Client: The target is an HMA domain-containing protein from Pentapetalae.

Target sequence: MANVVELKVGLHCDECIKKILRAIKKIEDIETYDIDKQLSKVTVTGNVTTEEVIKVIHKVGKQASNWGQQEPSADNCYSYSV

Starting antibody Fv: VH: QVQLTESGPGLVAPSQSLSITCTVSGFLLDIDVLHWVRQPPGKGLEWLVVIDFEDDEDYNSALKSRLSISKDNSKSQVFLKMNSLQTDDTAMYYCARGHAMEYWGQGTTLTVSS VL: DIELTQSPATLSVTPGDSVSLSCRASQSSSKIYHWYQQKSHESPRLLIKYISRRESGIPSRFSGSGSGTDFTLSINSVETEDFGMYFCQQARGNSATFGGGTKLEIK

Folding the sequences together gives this model.
């Protein structure tokens, strides 16, 4: 079953974004993925469920919720660059 | 703000090779996908090739033997190469960013003529 | 290989008319379809992604629908700025196929 999964995810820096994208791309049934940094939105399509994608994002240390749900934002991205 | 700018040779003789550059700004090339699309004069859009943030490539199957794509993240550039040019390769060549091609460059014209 | 057939090739209408543009796929290999508008001398512009989701800034008179191999872009009450070319696109993974386009022109 091909679905469109839209999530709200804290996207503070480019290193956080790369970490999320690598994790999402490893999901076997993924077709596409997209990041909108300004909206803090992650969109994923494929034979996946919202719960599967949320679990993958949680494993890399980021909070994720359905687009349109509110969750407290507690995540921070750490960068060692100047 | 996202910007894409194509640059290329303009006019090329048949049987030669094309090299076109897409220079990008306002996003990190190492976290997105980039497509090349062409449009012959007065005709529709033809998808050519895509490269993603991990350098995975997919090609239009009809043109795969003549196309290659590469990128240089440090220069924020993506390169299209097409070999064995013919007159029907005359077209506007666009680069576009995103899986749904949300952002497009202005295009660069290639004319293949003797 | 996937072919997308757009019909009609040309659609002549008066501003205020409502229209539907058709996109038909030769096989049902993907459920990911996008619609683009291209006005004269401009680059394509994304209108609708994932069959029915309007891109930010696109007027609500544009809507998309469809399933299987048959997809439709609808424009309620065409405005003068809407005339131009419309392309559908099927996406599969990272790859893409465009339809041949429909020209929307003033009657």
């Amino acid at each position: 079953m091909a679905n469109v999964v839209e999530l709200k995810v804290g996207l503070h820096c480019d290193e956080c974004i790369k970490k999320i994208l690598r994790a999402i791309k490893k999901i076997e049934d993924i077709e596409t993925y997209d990041i909108d940094k300004q909206l803090s939105k992650v969109t994923v399509t494929g034979n996946v469920t919202t719960e599967e994608v949320i679990k993958v994002i949680h494993k890399v240390g980021k909070q994720a919720s359905n687009w349109g749900q509110q969750e407290p934002s507690a995540d921070n991205c750490y960068s060692y660059s100047v | 703000q996202v910007q894409l700018t194509e640059s290329g040779p303009g006019l090329v003789a048949p049987s030669q090779s094309l090299s076109i550059t897409c220079t990008v700004s306002g996003f990190l090339l190492d976290i997105d996908v980039l497509h090349w699309v062409r449009q012959p004069p007065g005709k529709g859009l033809e998808w050519l090739v895509v490269i993603d943030f991990e350098d995975d490539e997919d090609y239009n199957s009809a043109l795969k033997s003549r196309l290659s794509i590469s990128k240089d993240n440090s220069k924020s550039q993506v390169f299209l190469k097409m070999n064995s040019l013919q007159t029907d390769d005359t077209a506007m060549y666009y680069c576009a960013r995103g899986h749904a091609m949300e952002y497009w460059g202005q295009g660069t014209t290639l004319t293949v003529s003797s | 290989d996937i072919e997308l057939t757009q019909s009609p090739a040309t659609l002549s209408v008066t501003p205020g008319d409502s229209v539907s543009l058709s996109c038909r796929a030769s096989q049902s290999s993907s459920k990911i379809y996008h619609w683009y508008q291209q006005k004269s001398h401009e680059s394509p512009r994304l209108l609708i992604k994932y069959i029915s989701r309007r891109e930010s800034g696109i007027p609500s008179r544009f809507s998309g629908s469809g399933s299987g191999t048959d997809f439709t872009l609808s424009i309620n009450s065409v405005e003068t700025e809407d005339f131009g070319m419309y392309f559908c696109q099927q996406a599969r993974g990272n790859s893409a196929t465009f339809g041949g386009g429909t020209k929307l022109e003033i009657k």

Consultant: All structures and binding outcomes here are predictions from modelled complexes, not measurements.

Client: Numbering each chain sequentially, how does VH Leu28 to Met affect the predicted favourability of binding?

Consultant: It is essentially unaffected. Either side chain rests against target Asp14 from CDR-H1, so one greasy residue seems to stand in for another. The starting design remains the incumbent.

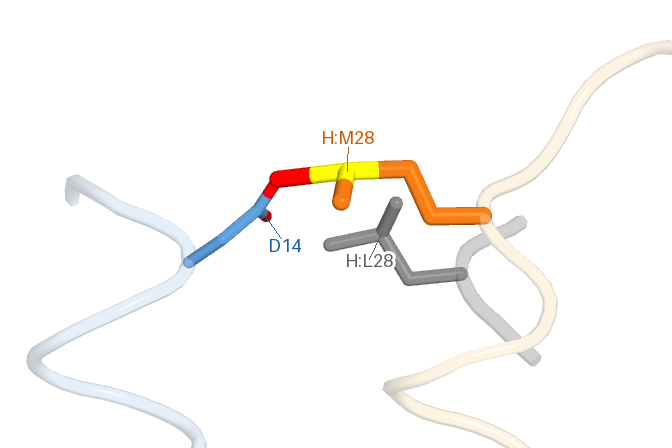
VH Leu28 to Met beside target Asp14, with the old side chain gray, the new one orange and the target blue. Each close-up shows one of several predicted models, with close polar atoms joined by dashes; the description keeps to bonds found in a majority of the models.

Client: Rate VH Glu54 to Tyr: helps, hurts or neutral?

Consultant: It hurts predicted binding and is dropped. In CDR-H2, Glu54 forms a salt bridge with Lys25 on a target helix. Tyrosine cannot supply that charge, but the modelled pose is too uncertain to show what it does instead.

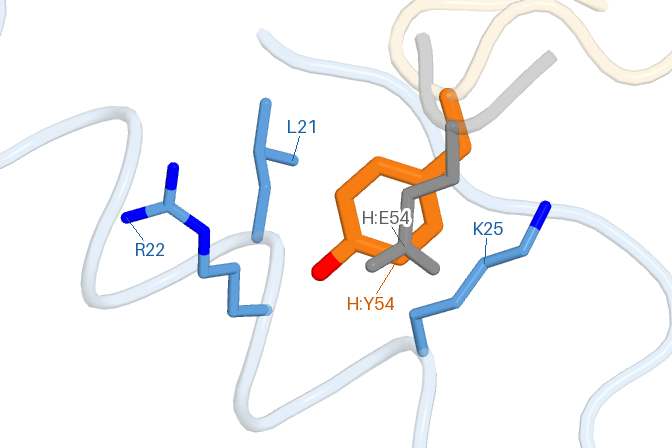
VH Glu54 to Tyr, with target Leu21, Arg22 and Lys25.

Client: Does a design combining VH Leu28 to Ser and VH Asp30 to Ala outperform the incumbent?

Consultant: Yes, it is predicted to bind better and becomes the incumbent. Ser28 only grazes target Asp14, and Ala30 gives up a salt bridge to target Lys18, while VH Ile31 gains contact with Asp14. Smaller neighbours may let Ile31 settle against the helix, though neither replacement can be credited alone.

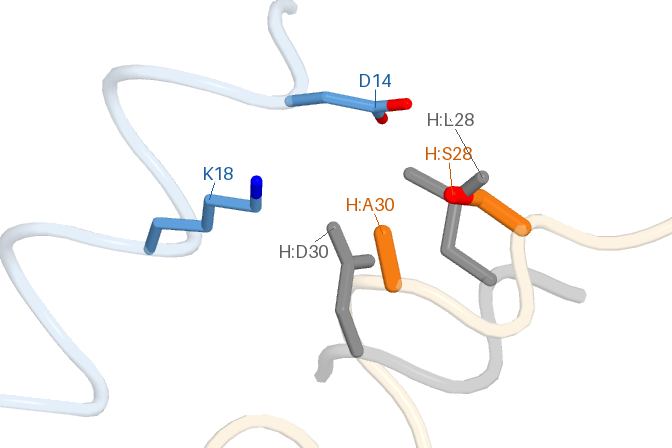
VH Leu28 to Ser and Asp30 to Ala, with target Asp14 and Lys18.

Client: What does VL Gly93 to Ala do to binding?

Consultant: Predicted binding holds level, so glycine stays. This CDR-L3 residue skims target Glu31 and Thr32, and alanine skims only Glu31. The extra methyl apparently finds little to grip.

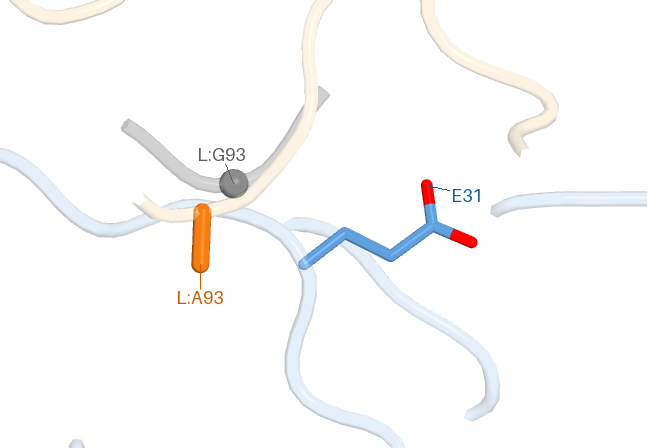
VL Gly93 to Ala, with target Glu31.

Client: Does VH Asp52 to Glu help or hurt?

Consultant: It hurts, according to the prediction. Asp52 in CDR-H2 pairs with target Lys25. Glutamate keeps the charge, so its extra length may be the problem, although no reliable pose emerges to confirm that.

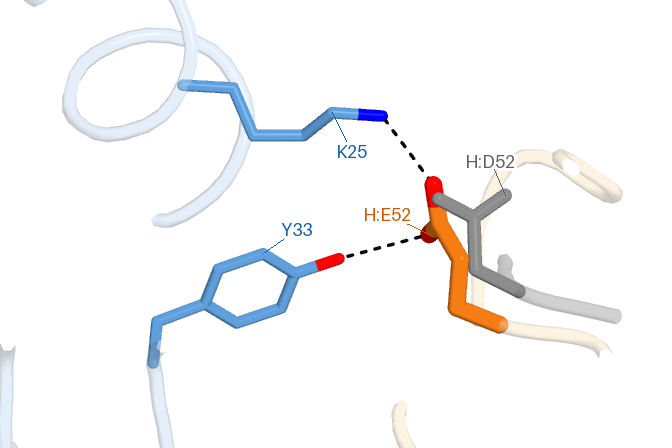
VH Asp52 to Glu, with target Lys25 and Tyr33.

Client: Does VH Asp52 to Leu beat the incumbent?

Consultant: No, it is predicted to underperform. Leucine leans on target Tyr33 but forfeits the Lys25 salt bridge. VH Phe53 gains target Lys18, while VH Ile31 loses target Asp14 and VH His99 loses Tyr33. The new packing seems poor compensation.

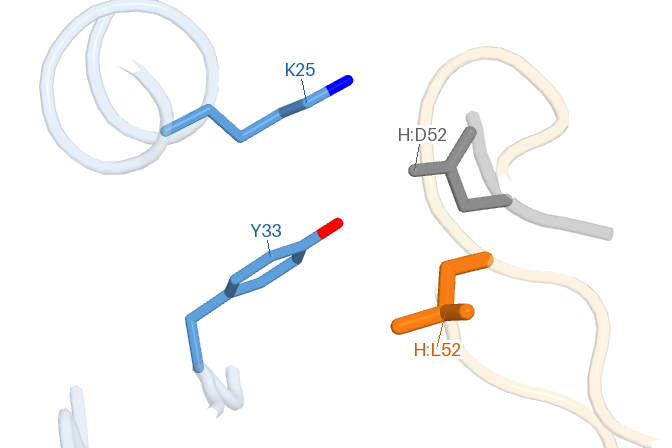
VH Asp52 to Leu, with target Lys25 and Tyr33.

Client: How is binding affected by VL Arg92 to Asn?

Consultant: The prediction hardly moves, and arginine stays. Neither residue makes lasting contact with the target from this CDR-L3 position.

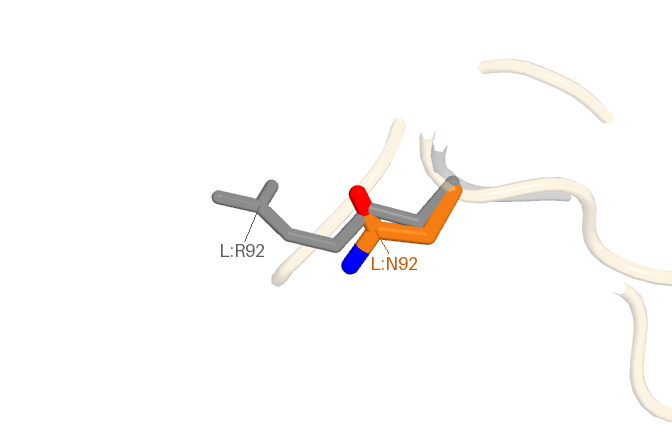
VL Arg92 to Asn, with the old binder laid onto the new pose and no target residue near enough to draw.

Client: How would you rate VH Asp52 to Asn?

Consultant: It hurts computed binding, so aspartate stays. Asparagine is similar in size but uncharged, and the salt bridge to target Lys25 fades to a glancing contact. Taken with glutamate and leucine, this suggests the position needs both negative charge and short reach.

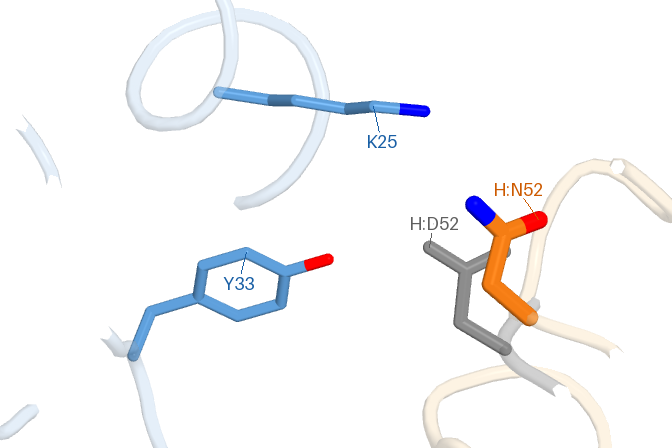
VH Asp52 to Asn, with target Lys25 and Tyr33.

Client: Does the VH Asp32 to Tyr design outperform the incumbent?

Consultant: Yes, by a large predicted margin, and it takes over. Asp32 in CDR-H1 has no stable contact, whereas tyrosine lies against target Ile35 and hydrogen-bonds to the backbone of target Lys37. VH Ile31 also reaches Ile35, and VL Lys31 forms a salt bridge with target Glu31, though VH His99 loses target Tyr33. A ring tipped with a hydroxyl seems well suited to a site offering both a hydrophobic side chain and accessible backbone.

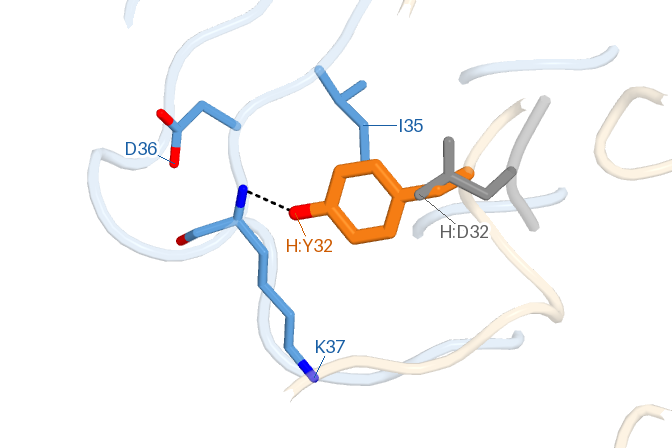
VH Asp32 to Tyr, with target Ile35, Asp36 and Lys37.

Client: How does VH Val33 to Met affect the favourability of binding?

Consultant: It goes up in the prediction, making this the incumbent. Valine has no persistent contact, but the longer, flexible methionine reaches from CDR-H1 to target Tyr33, plausibly filling a gap beside the ring. VH His99 gains a backbone hydrogen bond to target Asp34, and VH Glu54 shifts its packing from target Arg22 to Lys25.

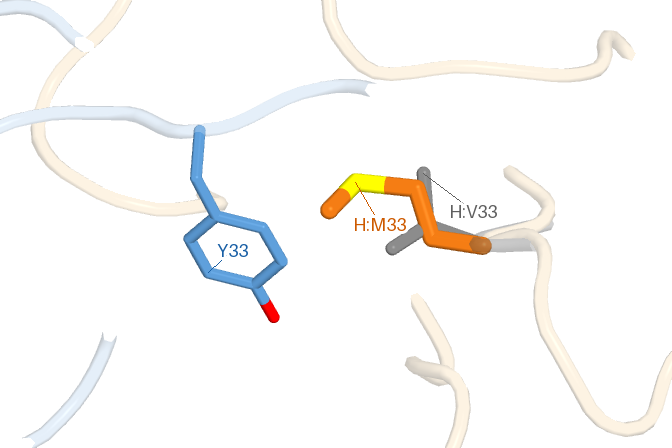
VH Val33 to Met, with target Tyr33.

Client: Is VL Arg92 to His helpful, harmful or neutral?

Consultant: Neutral, as modelled, so it is not kept. Arginine now brushes target Glu31, and histidine does the same. A hydrogen bond appears between VL Ser30 and the backbone of target Met1, without evident benefit.

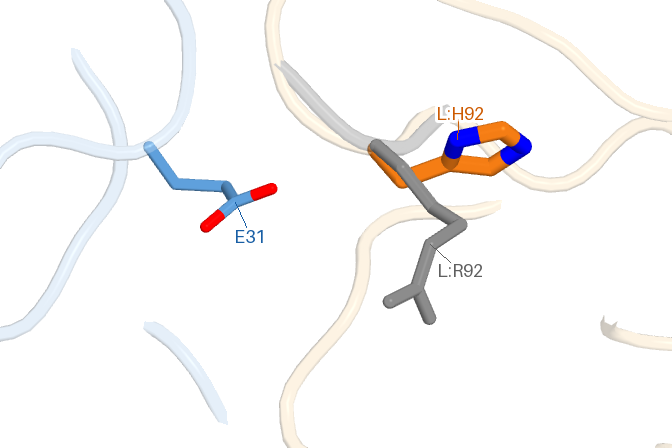
VL Arg92 to His, with target Glu31.

Client: Does VH Tyr32 to Leu together with VL Arg53 to Ile outperform the incumbent?

Consultant: No, predicted binding is far worse, and both are discarded. Leu32 keeps neither the packing on target Ile35 nor the bond to the Lys37 backbone. In CDR-L2, Ile53 loses arginine's salt bridge with target Glu6 and scarcely meets target Val4. VH Ile31, VH Phe53 and VL Lys31 also lose packing. Both replacements remove a polar interaction, and the blame cannot be divided.

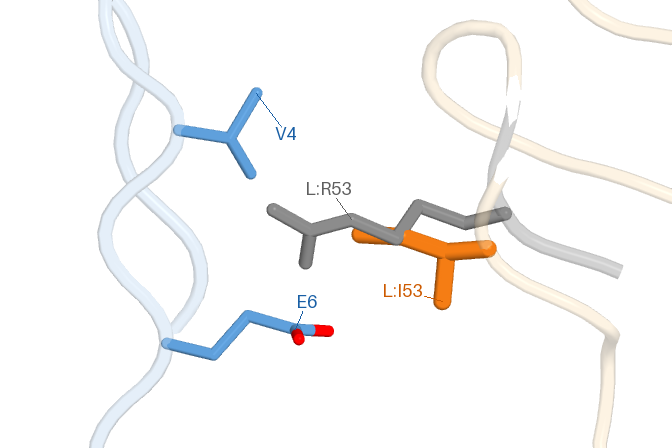
VL Arg53 to Ile, with target Val4 and Glu6.

Client: What happens to binding with VL Arg92 to Trp?

Consultant: It is predicted to stay about the same, and the incumbent stands. Even this large ring only skims target Glu31. VL Gly93 gains a backbone hydrogen bond to Glu31 while VL Lys31 loses its salt bridge there, and those changes may offset each other.

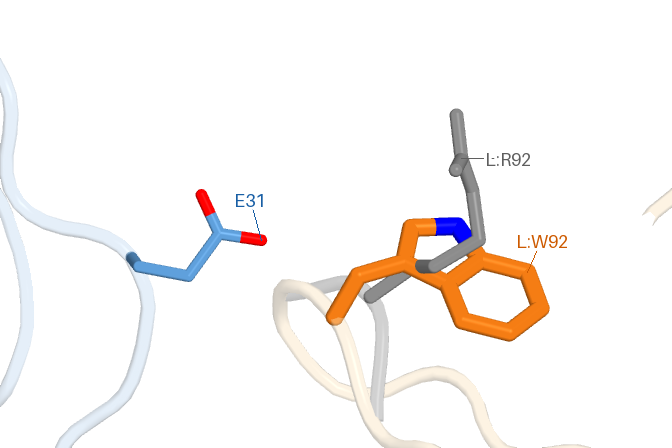
VL Arg92 to Trp, with target Glu31.

Client: Rate VH Tyr32 to Asp.

Consultant: It hurts predicted binding greatly, so tyrosine stays. The restored aspartate holds neither target Ile35 nor Lys37, and VH Ile31, Phe53 and Glu54 all lose packing. Losing tyrosine alone is enough for a large drop here, suggesting that it also steadies its neighbours.

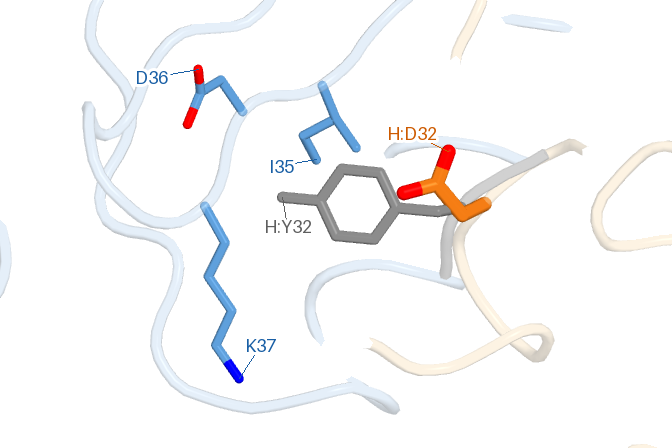
VH Tyr32 to Asp, with target Ile35, Asp36 and Lys37.

Client: Does VL Ile51 to Met outperform the incumbent?

Consultant: No, they are predicted to perform alike, and isoleucine stays. Although the position is in CDR-L2, neither side chain engages the target consistently.

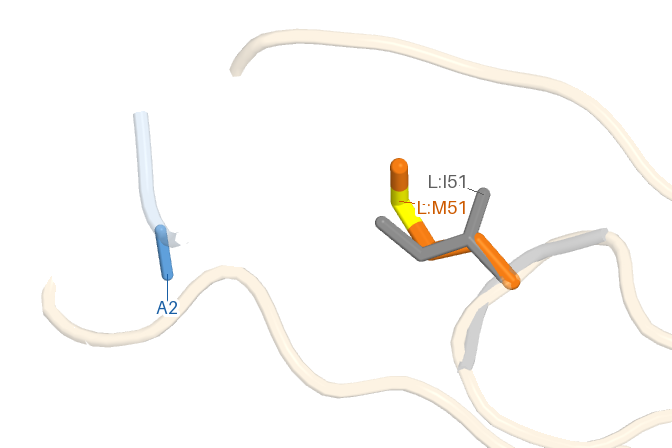
VL Ile51 to Met, with target Ala2.

Client: Which design is best overall?

Consultant: The one carrying VH Leu28 to Ser, Asp30 to Ala, Asp32 to Tyr and Val33 to Met. It is predicted to bind far better than the start, with a confidently modelled interface.

Final sequence: VH: QVQLTESGPGLVAPSQSLSITCTVSGFSLAIYMLHWVRQPPGKGLEWLVVIDFEDDEDYNSALKSRLSISKDNSKSQVFLKMNSLQTDDTAMYYCARGHAMEYWGQGTTLTVSS VL: DIELTQSPATLSVTPGDSVSLSCRASQSSSKIYHWYQQKSHESPRLLIKYISRRESGIPSRFSGSGSGTDFTLSINSVETEDFGMYFCQQARGNSATFGGGTKLEIK

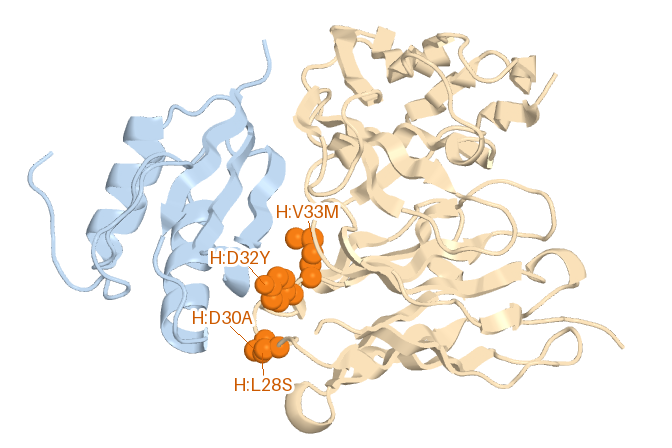
The final complex, with the target pale blue, the binder pale orange and side chains that differ from the start as orange spheres.

Client: What does this target want from a binder?

Consultant: The predictions favour tyrosine at VH 32, covering target Ile35 and bonding to the Lys37 backbone, and methionine at VH 33 against target Tyr33. They favour small residues at VH 28 and 30 as a pair, with Ser28 hydrogen-bonding to target Asp14 in the final model. The target's basic Arg22 and Lys25 suit an acidic CDR-H2, with VH Asp52 and Glu54 joined by Asp56.

Though never varied, VH Ile31 and Phe53 supply hydrophobic packing on the target helix, as VL Tyr50 does on the strands at target Val4, Thr43 and Thr45. Positively charged VL Lys31 and Arg53 meet target Glu31 and Glu6, respectively.

The predictions argue against lengthening or neutralising VH Asp52, trading VH Glu54 for tyrosine, or giving up VH Tyr32. The replacements tried at VL 51, 92 and 93 offer no expected gain.